# Tuning a nanobody against a winged helix protein

Our target is a winged helix-turn-helix domain-containing protein from Methanolobus: MDISIAILKIAMHGAKKTHIVYKANLNSTIADKYISTLEDKKLIERKENIFMTTDKGRMYEETASELMAH

Our binder starts as this nanobody: QVQLQESGGGLVQAGGSLRLSCAASGRTFSLRPMGWFRQAPGKEREFVTAISRSGGATNYADSVKGRFTISRDNAKNTAYLQMNSLKPEDTAVYYCAGIARVFLDGSFYYAYWGQGTQVTVSS

Predicted structure:
Amino acid sequence: MDISIAILKIAMHGAKKTHIVYKANLNSTIADKYISTLEDKKLIERKENIFMTTDKGRMYEETASELMAH
Amino acid sequence: QVQLQESGGGLVQAGGSLRLSCAASGRTFSLRPMGWFRQAPGKEREFVTAISRSGGATNYADSVKGRFTISRDNAKNTAYLQMNSLKPEDTAVYYCAGIARVFLDGSFYYAYWGQGTQVTVSS
């Protein structure tokens, strides 16, 4: 499973970093790297301690998941 | 292959509304994530909006947010663009397009295109 897609799914309704780390079975360093990349691409946004998948991120996640499913 | 046909374009006064349709036809599976683009004379084609296959996710260009609404009816293989509060700056040929893949930078590859429909907004 693509780590980026997993994080976007977890953060659909908001998630703290610790929740993302736990649910995606990551370590903190790897999670920071992916979250930072997703923020740079505007696929996820940070509001205080909560990460939320953006409208662009929802579109990206759904489309990528559909194409991977065949 | 998927064939796309736009309709609903025309001449409308500023402040008015139009509804564009994009019908997908063909014998193969035609349901795809869909988008709308527009191109004014002498300008590059620009993104307007996109909708996921299920209709659960949408994305809009800042210039049309709050005025345009994308929707779809999968039973009819049709996507729609409701355009309200139209401005002369919205004058363009509007194209619907089907998404074939995503890129790692968060963008989409649009592989299928309609022929376009003219929208003209008079002042």

The site is largely helical. The binder's CDR2 loop meets target Arg58, Met59, Glu62 and Glu66, CDR1 touches Thr63, and CDR3 gathers around Tyr60 and reaches Lys41. Numbering is sequential along each chain, with no antibody scheme.

Every structure and outcome here is computed, not measured. Each round mutates the best design so far, which we call the baseline.

## Round 1: P33Y, R53S, S54N and F108S

With these four mutations, predicted association with the target deteriorates. In the baseline, binder Pro33 touches target Thr63, Arg53 lies against Glu66, Ser54 hydrogen-bonds to Glu62, and Phe108 covers Met59, Tyr60 and Thr63. The variant cannot be placed reliably, and we cannot single out a cause.

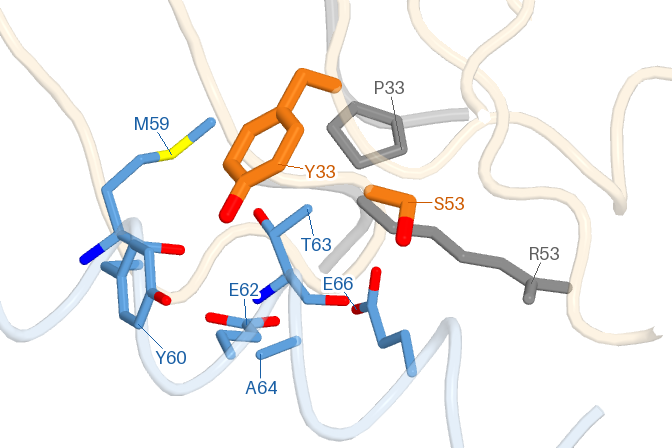
P33Y and R53S, overlaid on the earlier pose near target Thr63 and Glu66, with old side chains gray, new ones orange and target residues blue. Here and below, any dashes link polar atoms that lie close in one sampled model; some don't hold up in repeat predictions, and the text doesn't count them.

## Round 2: F108D

The binder bearing F108D is predicted to engage the target less tightly than the baseline does. A short, charged side chain replaces the ring covering target Met59, Tyr60 and Thr63, probably a poor match for that mostly nonpolar patch. No dependable pose emerges.

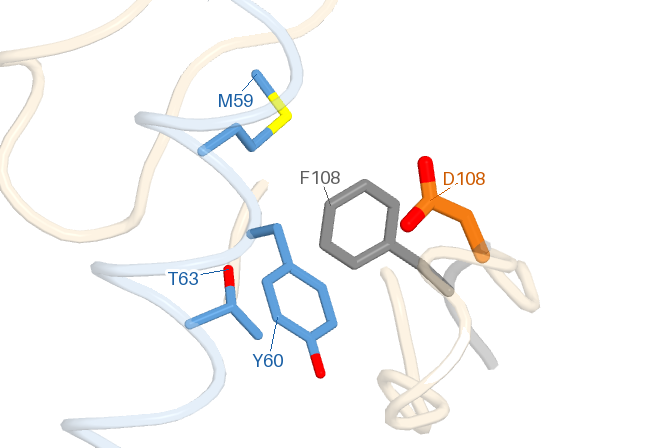
F108D beside target Met59, Tyr60 and Thr63.

## Round 3: F108L

Benchmarked against the baseline, F108L ranks lower for predicted binding. Again the placement is uncertain. Leucine is still hydrophobic, so this patch may also need phenylalanine's size or flat face.

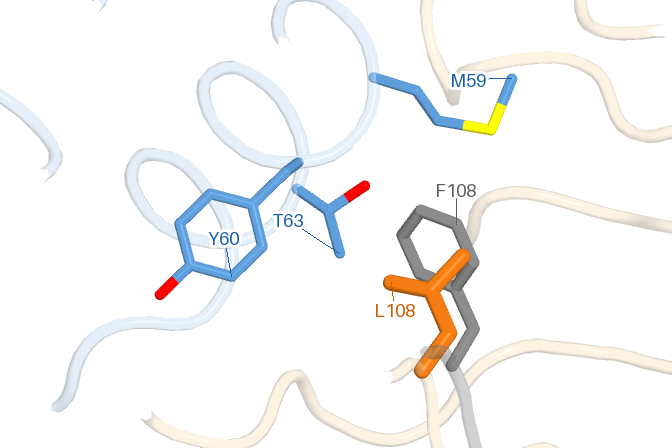
F108L beside target Met59, Tyr60 and Thr63.

## Round 4: R53S, A100Y, D105E and F108G

With this set, modelled association seems to weaken. In the baseline, binder Arg53 meets target Glu66, while Ala100 and Asp105 only graze target Leu67 and Lys41. Losing the Phe108 ring is a plausible cause, but the mutations come together and yield no trustworthy structure.

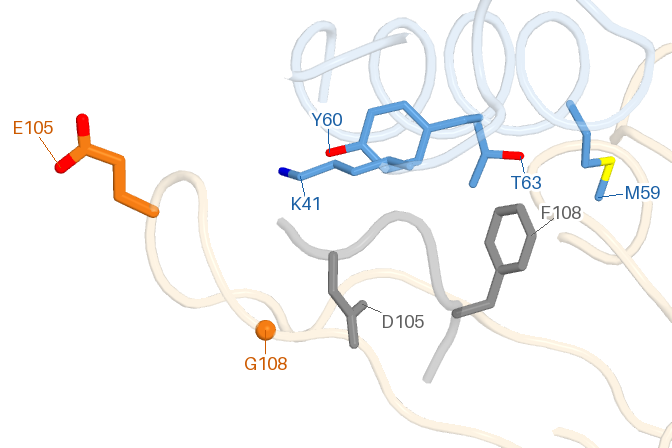
F108G and D105E, overlaid on the earlier pose, with target Lys41, Met59, Tyr60 and Thr63.

## Round 5: A57N

The binder bearing A57N is expected to engage the target more tightly, and becomes our baseline. Asparagine keeps alanine's contacts with target Arg58 and Met59 and adds a hydrogen bond to Glu62. Pairing an amide donor with a carboxylate likely explains the gain.

Other contacts shift too. Binder Asn59 and Phe108 reach target Lys56, while the losses include Phe108's contact with target Thr63 and Leu104's backbone bond to target Lys41.

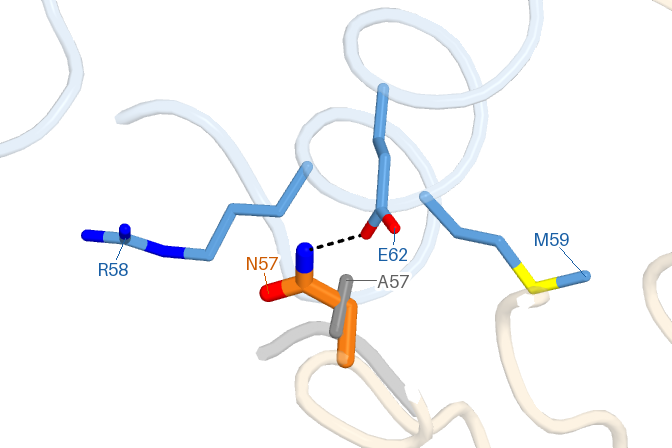
A57N beside target Arg58, Met59 and Glu62.

## Round 6: S52P

Against the baseline, S52P ranks about equally for predicted binding, so serine stays. Proline trades a hydrogen bond to target Glu62 for packing against Met59 and Glu62. The backbone of binder residues 53 and 54 now bonds to target Glu66, but contacts with target Lys56 disappear. Gains and losses may cancel.

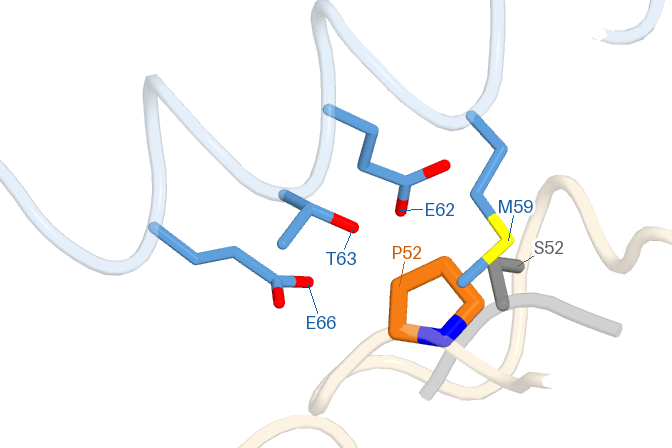
S52P beside target Met59, Glu62, Thr63 and Glu66.

## Round 7: F103Y

With F103Y, computed association seems to hold, and the baseline stands. Either residue bonds to target Tyr60 through its backbone, so the added hydroxyl apparently contributes little.

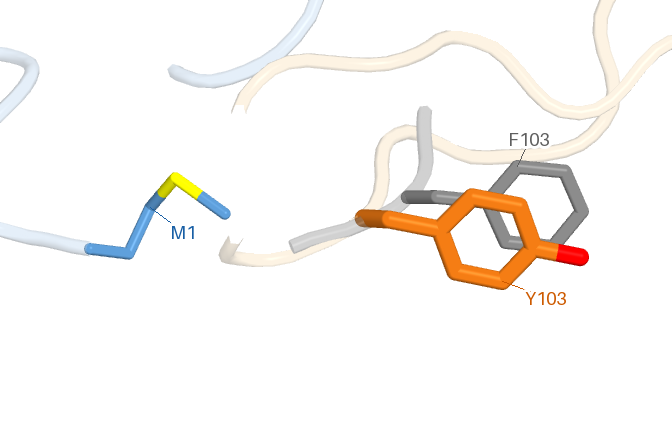
F103Y with target Met1.

## Round 8: G106D

The binder bearing G106D is predicted to engage the target far less tightly. Binder Gly106 just brushes target Leu43, Lys56 and Tyr60. The variant has no reliable pose, but there may be too little room for a side chain, or the loop may need a bend that favors glycine.

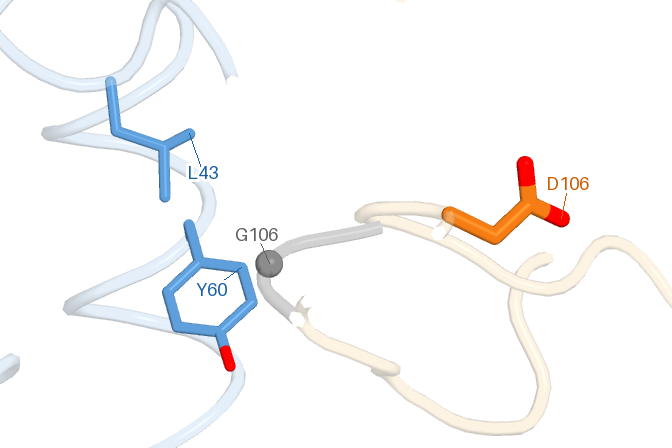
G106D, overlaid on the earlier pose, beside target Leu43 and Tyr60.

## Round 9: F108D

Benchmarked against the baseline that now carries Asn57, F108D ranks far lower for predicted binding. We remove the ring lying against target Lys56, Met59 and Tyr60, and no convincing complex results. Even a nearby lysine apparently cannot make aspartate suit this patch.

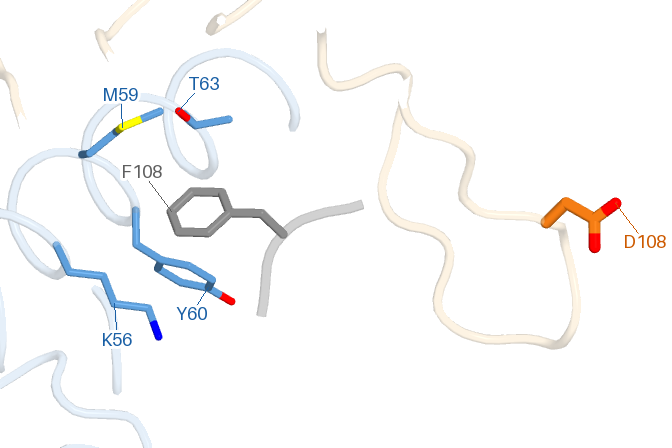
F108D, overlaid on the earlier pose, beside target Lys56, Met59, Tyr60 and Thr63.

## Round 10: G106V

With G106V, predicted association deteriorates sharply. Glycine's light contacts again give way to an uncertain pose. Valine is neutral, so charge cannot explain both results at this position; crowding or backbone strain could.

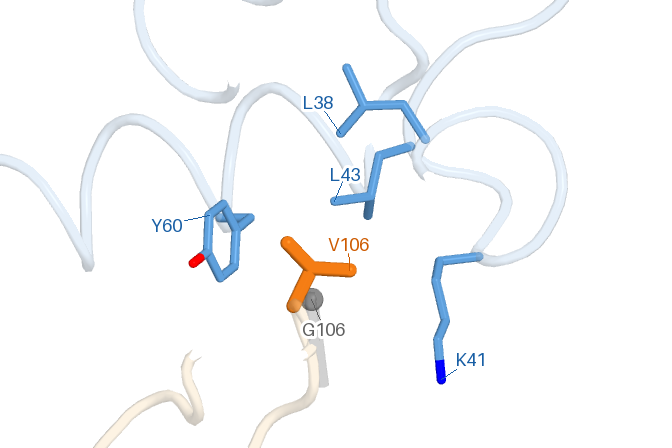
G106V beside target Leu38, Lys41, Leu43 and Tyr60.

## Round 11: S52P, S54G, G56N and V102P

The binder bearing these mutations is modelled to engage the target more tightly, and we carry all four forward.

In CDR2, both serines give up hydrogen bonds to target Glu62. In exchange, binder Asn56 bonds to that glutamate through side chain and backbone, where glycine had no steady contact, and Gly55 adds a backbone bond. Binder Pro52 rests against target Met59 and Glu62, while the backbone of Arg53 and Gly54 bonds to target Glu66.

In CDR3, Pro102 keeps valine's contacts with target Tyr60 and Ala64, leaves Thr63, and reaches Met1 and Leu67. The prolines may steady both loops, but we cannot divide the credit, and S52P alone was neutral.

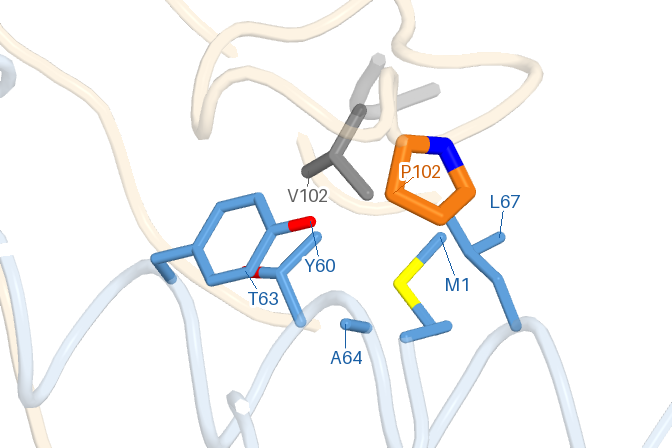
V102P among target Met1, Tyr60, Thr63, Ala64 and Leu67.

## Round 12: N59L

Set against the baseline, N59L ranks higher for predicted binding, and we keep it. Binder Asn59 touched target Lys56 and Met59; leucine holds both and adds Asp55. A nonpolar side chain probably fits better against methionine and the carbon stretch of lysine.

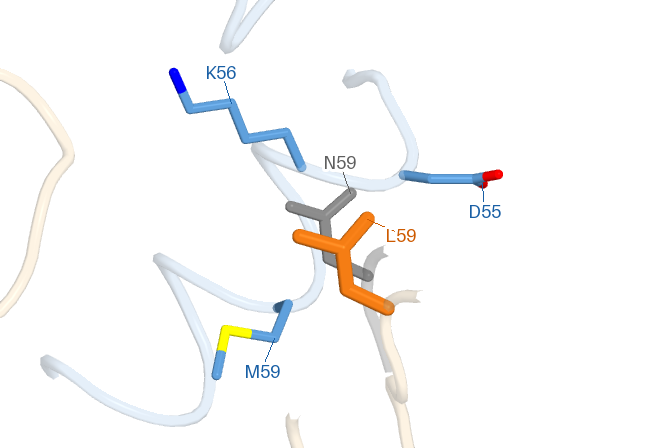
N59L beside target Asp55, Lys56 and Met59.

## Round 13: R53I

With R53I, modelled association seems to improve, so it joins the baseline. Isoleucine retains the packing and backbone bond to target Glu66 but loses arginine's hydrogen bond to target His70. The contacts alone do not explain this gain.

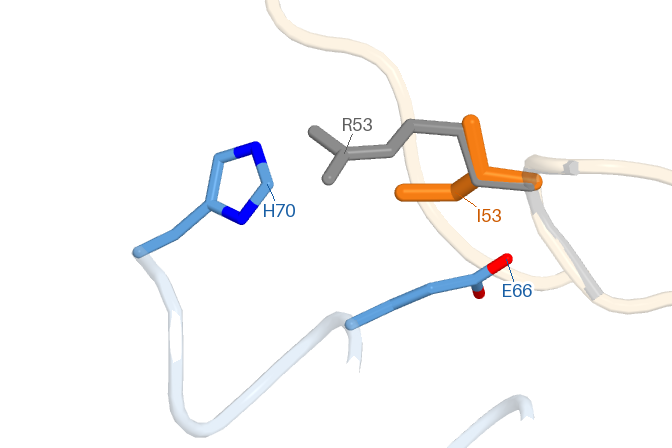
R53I with target Glu66 and His70.

## Round 14: A100M

The binder bearing A100M is expected to engage the target about as tightly as the baseline does, so alanine stays. Both residues only skim target Leu67, suggesting that the extra length finds little to grip. Binder Asn57 gains packing against target Glu62, without evident benefit.

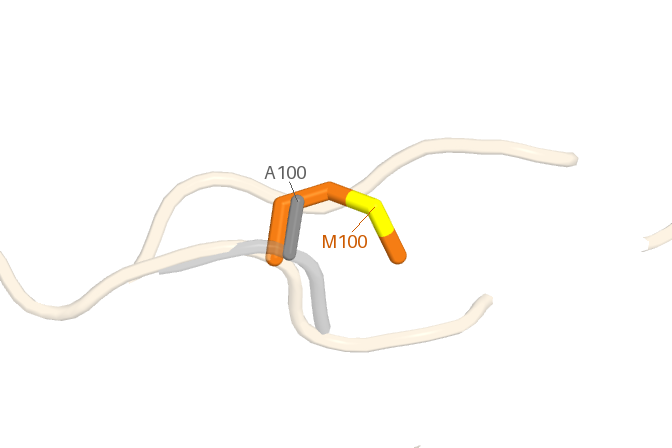
A100M, with no target residue near enough to draw.

## Round 15: L104M

Compared with the baseline, L104M ranks about equally for computed binding, and leucine stays. Both hydrophobic side chains lean on target Met1, apparently doing the same job.

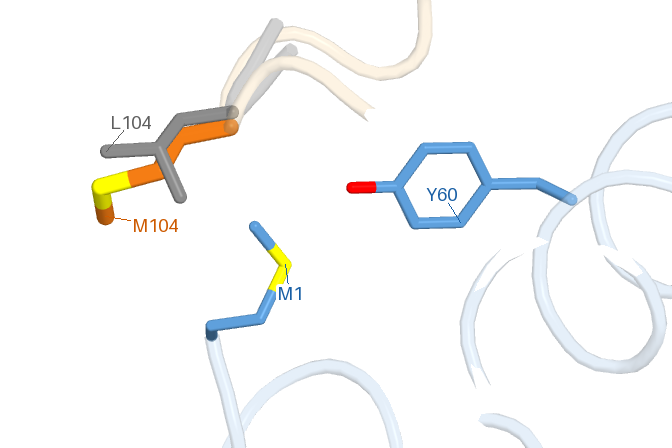
L104M with target Met1 and Tyr60.

## Round 16: N57P

With N57P, predicted association falls steeply. Proline touches target Arg58 and Glu62, but has neither a side-chain amide nor a backbone NH, so asparagine's hydrogen bonds to Glu62 vanish. Binder Gly55 and Asn56 lose theirs too, suggesting that the whole network is sensitive to this position.

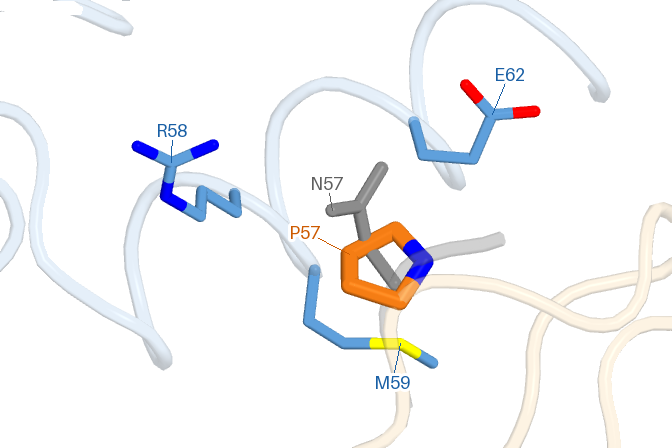
N57P beside target Arg58, Met59 and Glu62.

## Round 17: P102I

The binder bearing P102I is predicted to engage the target about as tightly as the baseline, so proline stays. Isoleucine keeps target Ala64 and Leu67 but leaves Tyr60. Binder Asp105 gains a backbone bond to target Lys41, while Ile99, Phe103 and Leu104 lose their links to target Thr63, Tyr60 and Met1, respectively. Why this comes out even is unclear.

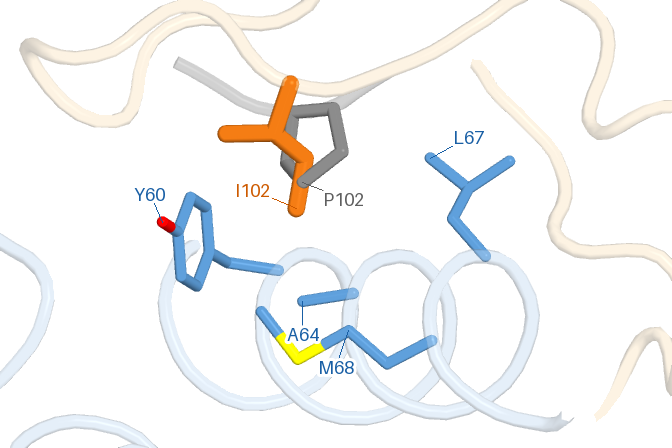
P102I beside target Tyr60, Ala64, Leu67 and Met68.

## The resulting design

Our best design carries S52P, R53I, S54G, G56N, A57N, N59L and V102P. It ranks far above the start for predicted binding, with a confidently modelled interface.

Here is its sequence: QVQLQESGGGLVQAGGSLRLSCAASGRTFSLRPMGWFRQAPGKEREFVTAIPIGGNNTLYADSVKGRFTISRDNAKNTAYLQMNSLKPEDTAVYYCAGIARPFLDGSFYYAYWGQGTQVTVSS

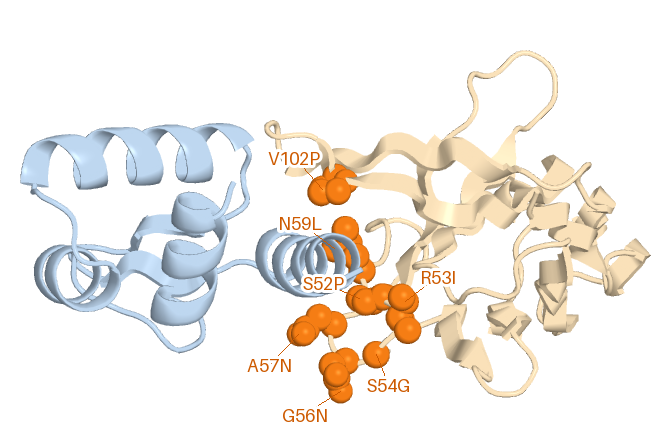
The final complex, with the target pale blue, the binder pale orange and side chains that differ from the start as orange spheres.

## What this target wants

The predictions favor a CDR2 that offers hydrogen bond donors to the target's glutamates. Binder Asn56, Asn57 and the Gly55 backbone serve Glu62, while the backbone of Ile53 and Gly54 serves Glu66. Alongside, nonpolar Pro52 and Leu59 cover target Met59.

In CDR3, they favor aromatic Phe108 against target Met59, Tyr60 and Thr63, glycine at 106, and proline or isoleucine at 102 against target Ala64 and Leu67. Tyrosine at binder position 103 and methionine at 100 or 104 are tolerated without gain.

They argue against giving binder position 106 a side chain, swapping Phe108 for something smaller or charged, and putting proline at 57, where it removes the donors facing target Glu62.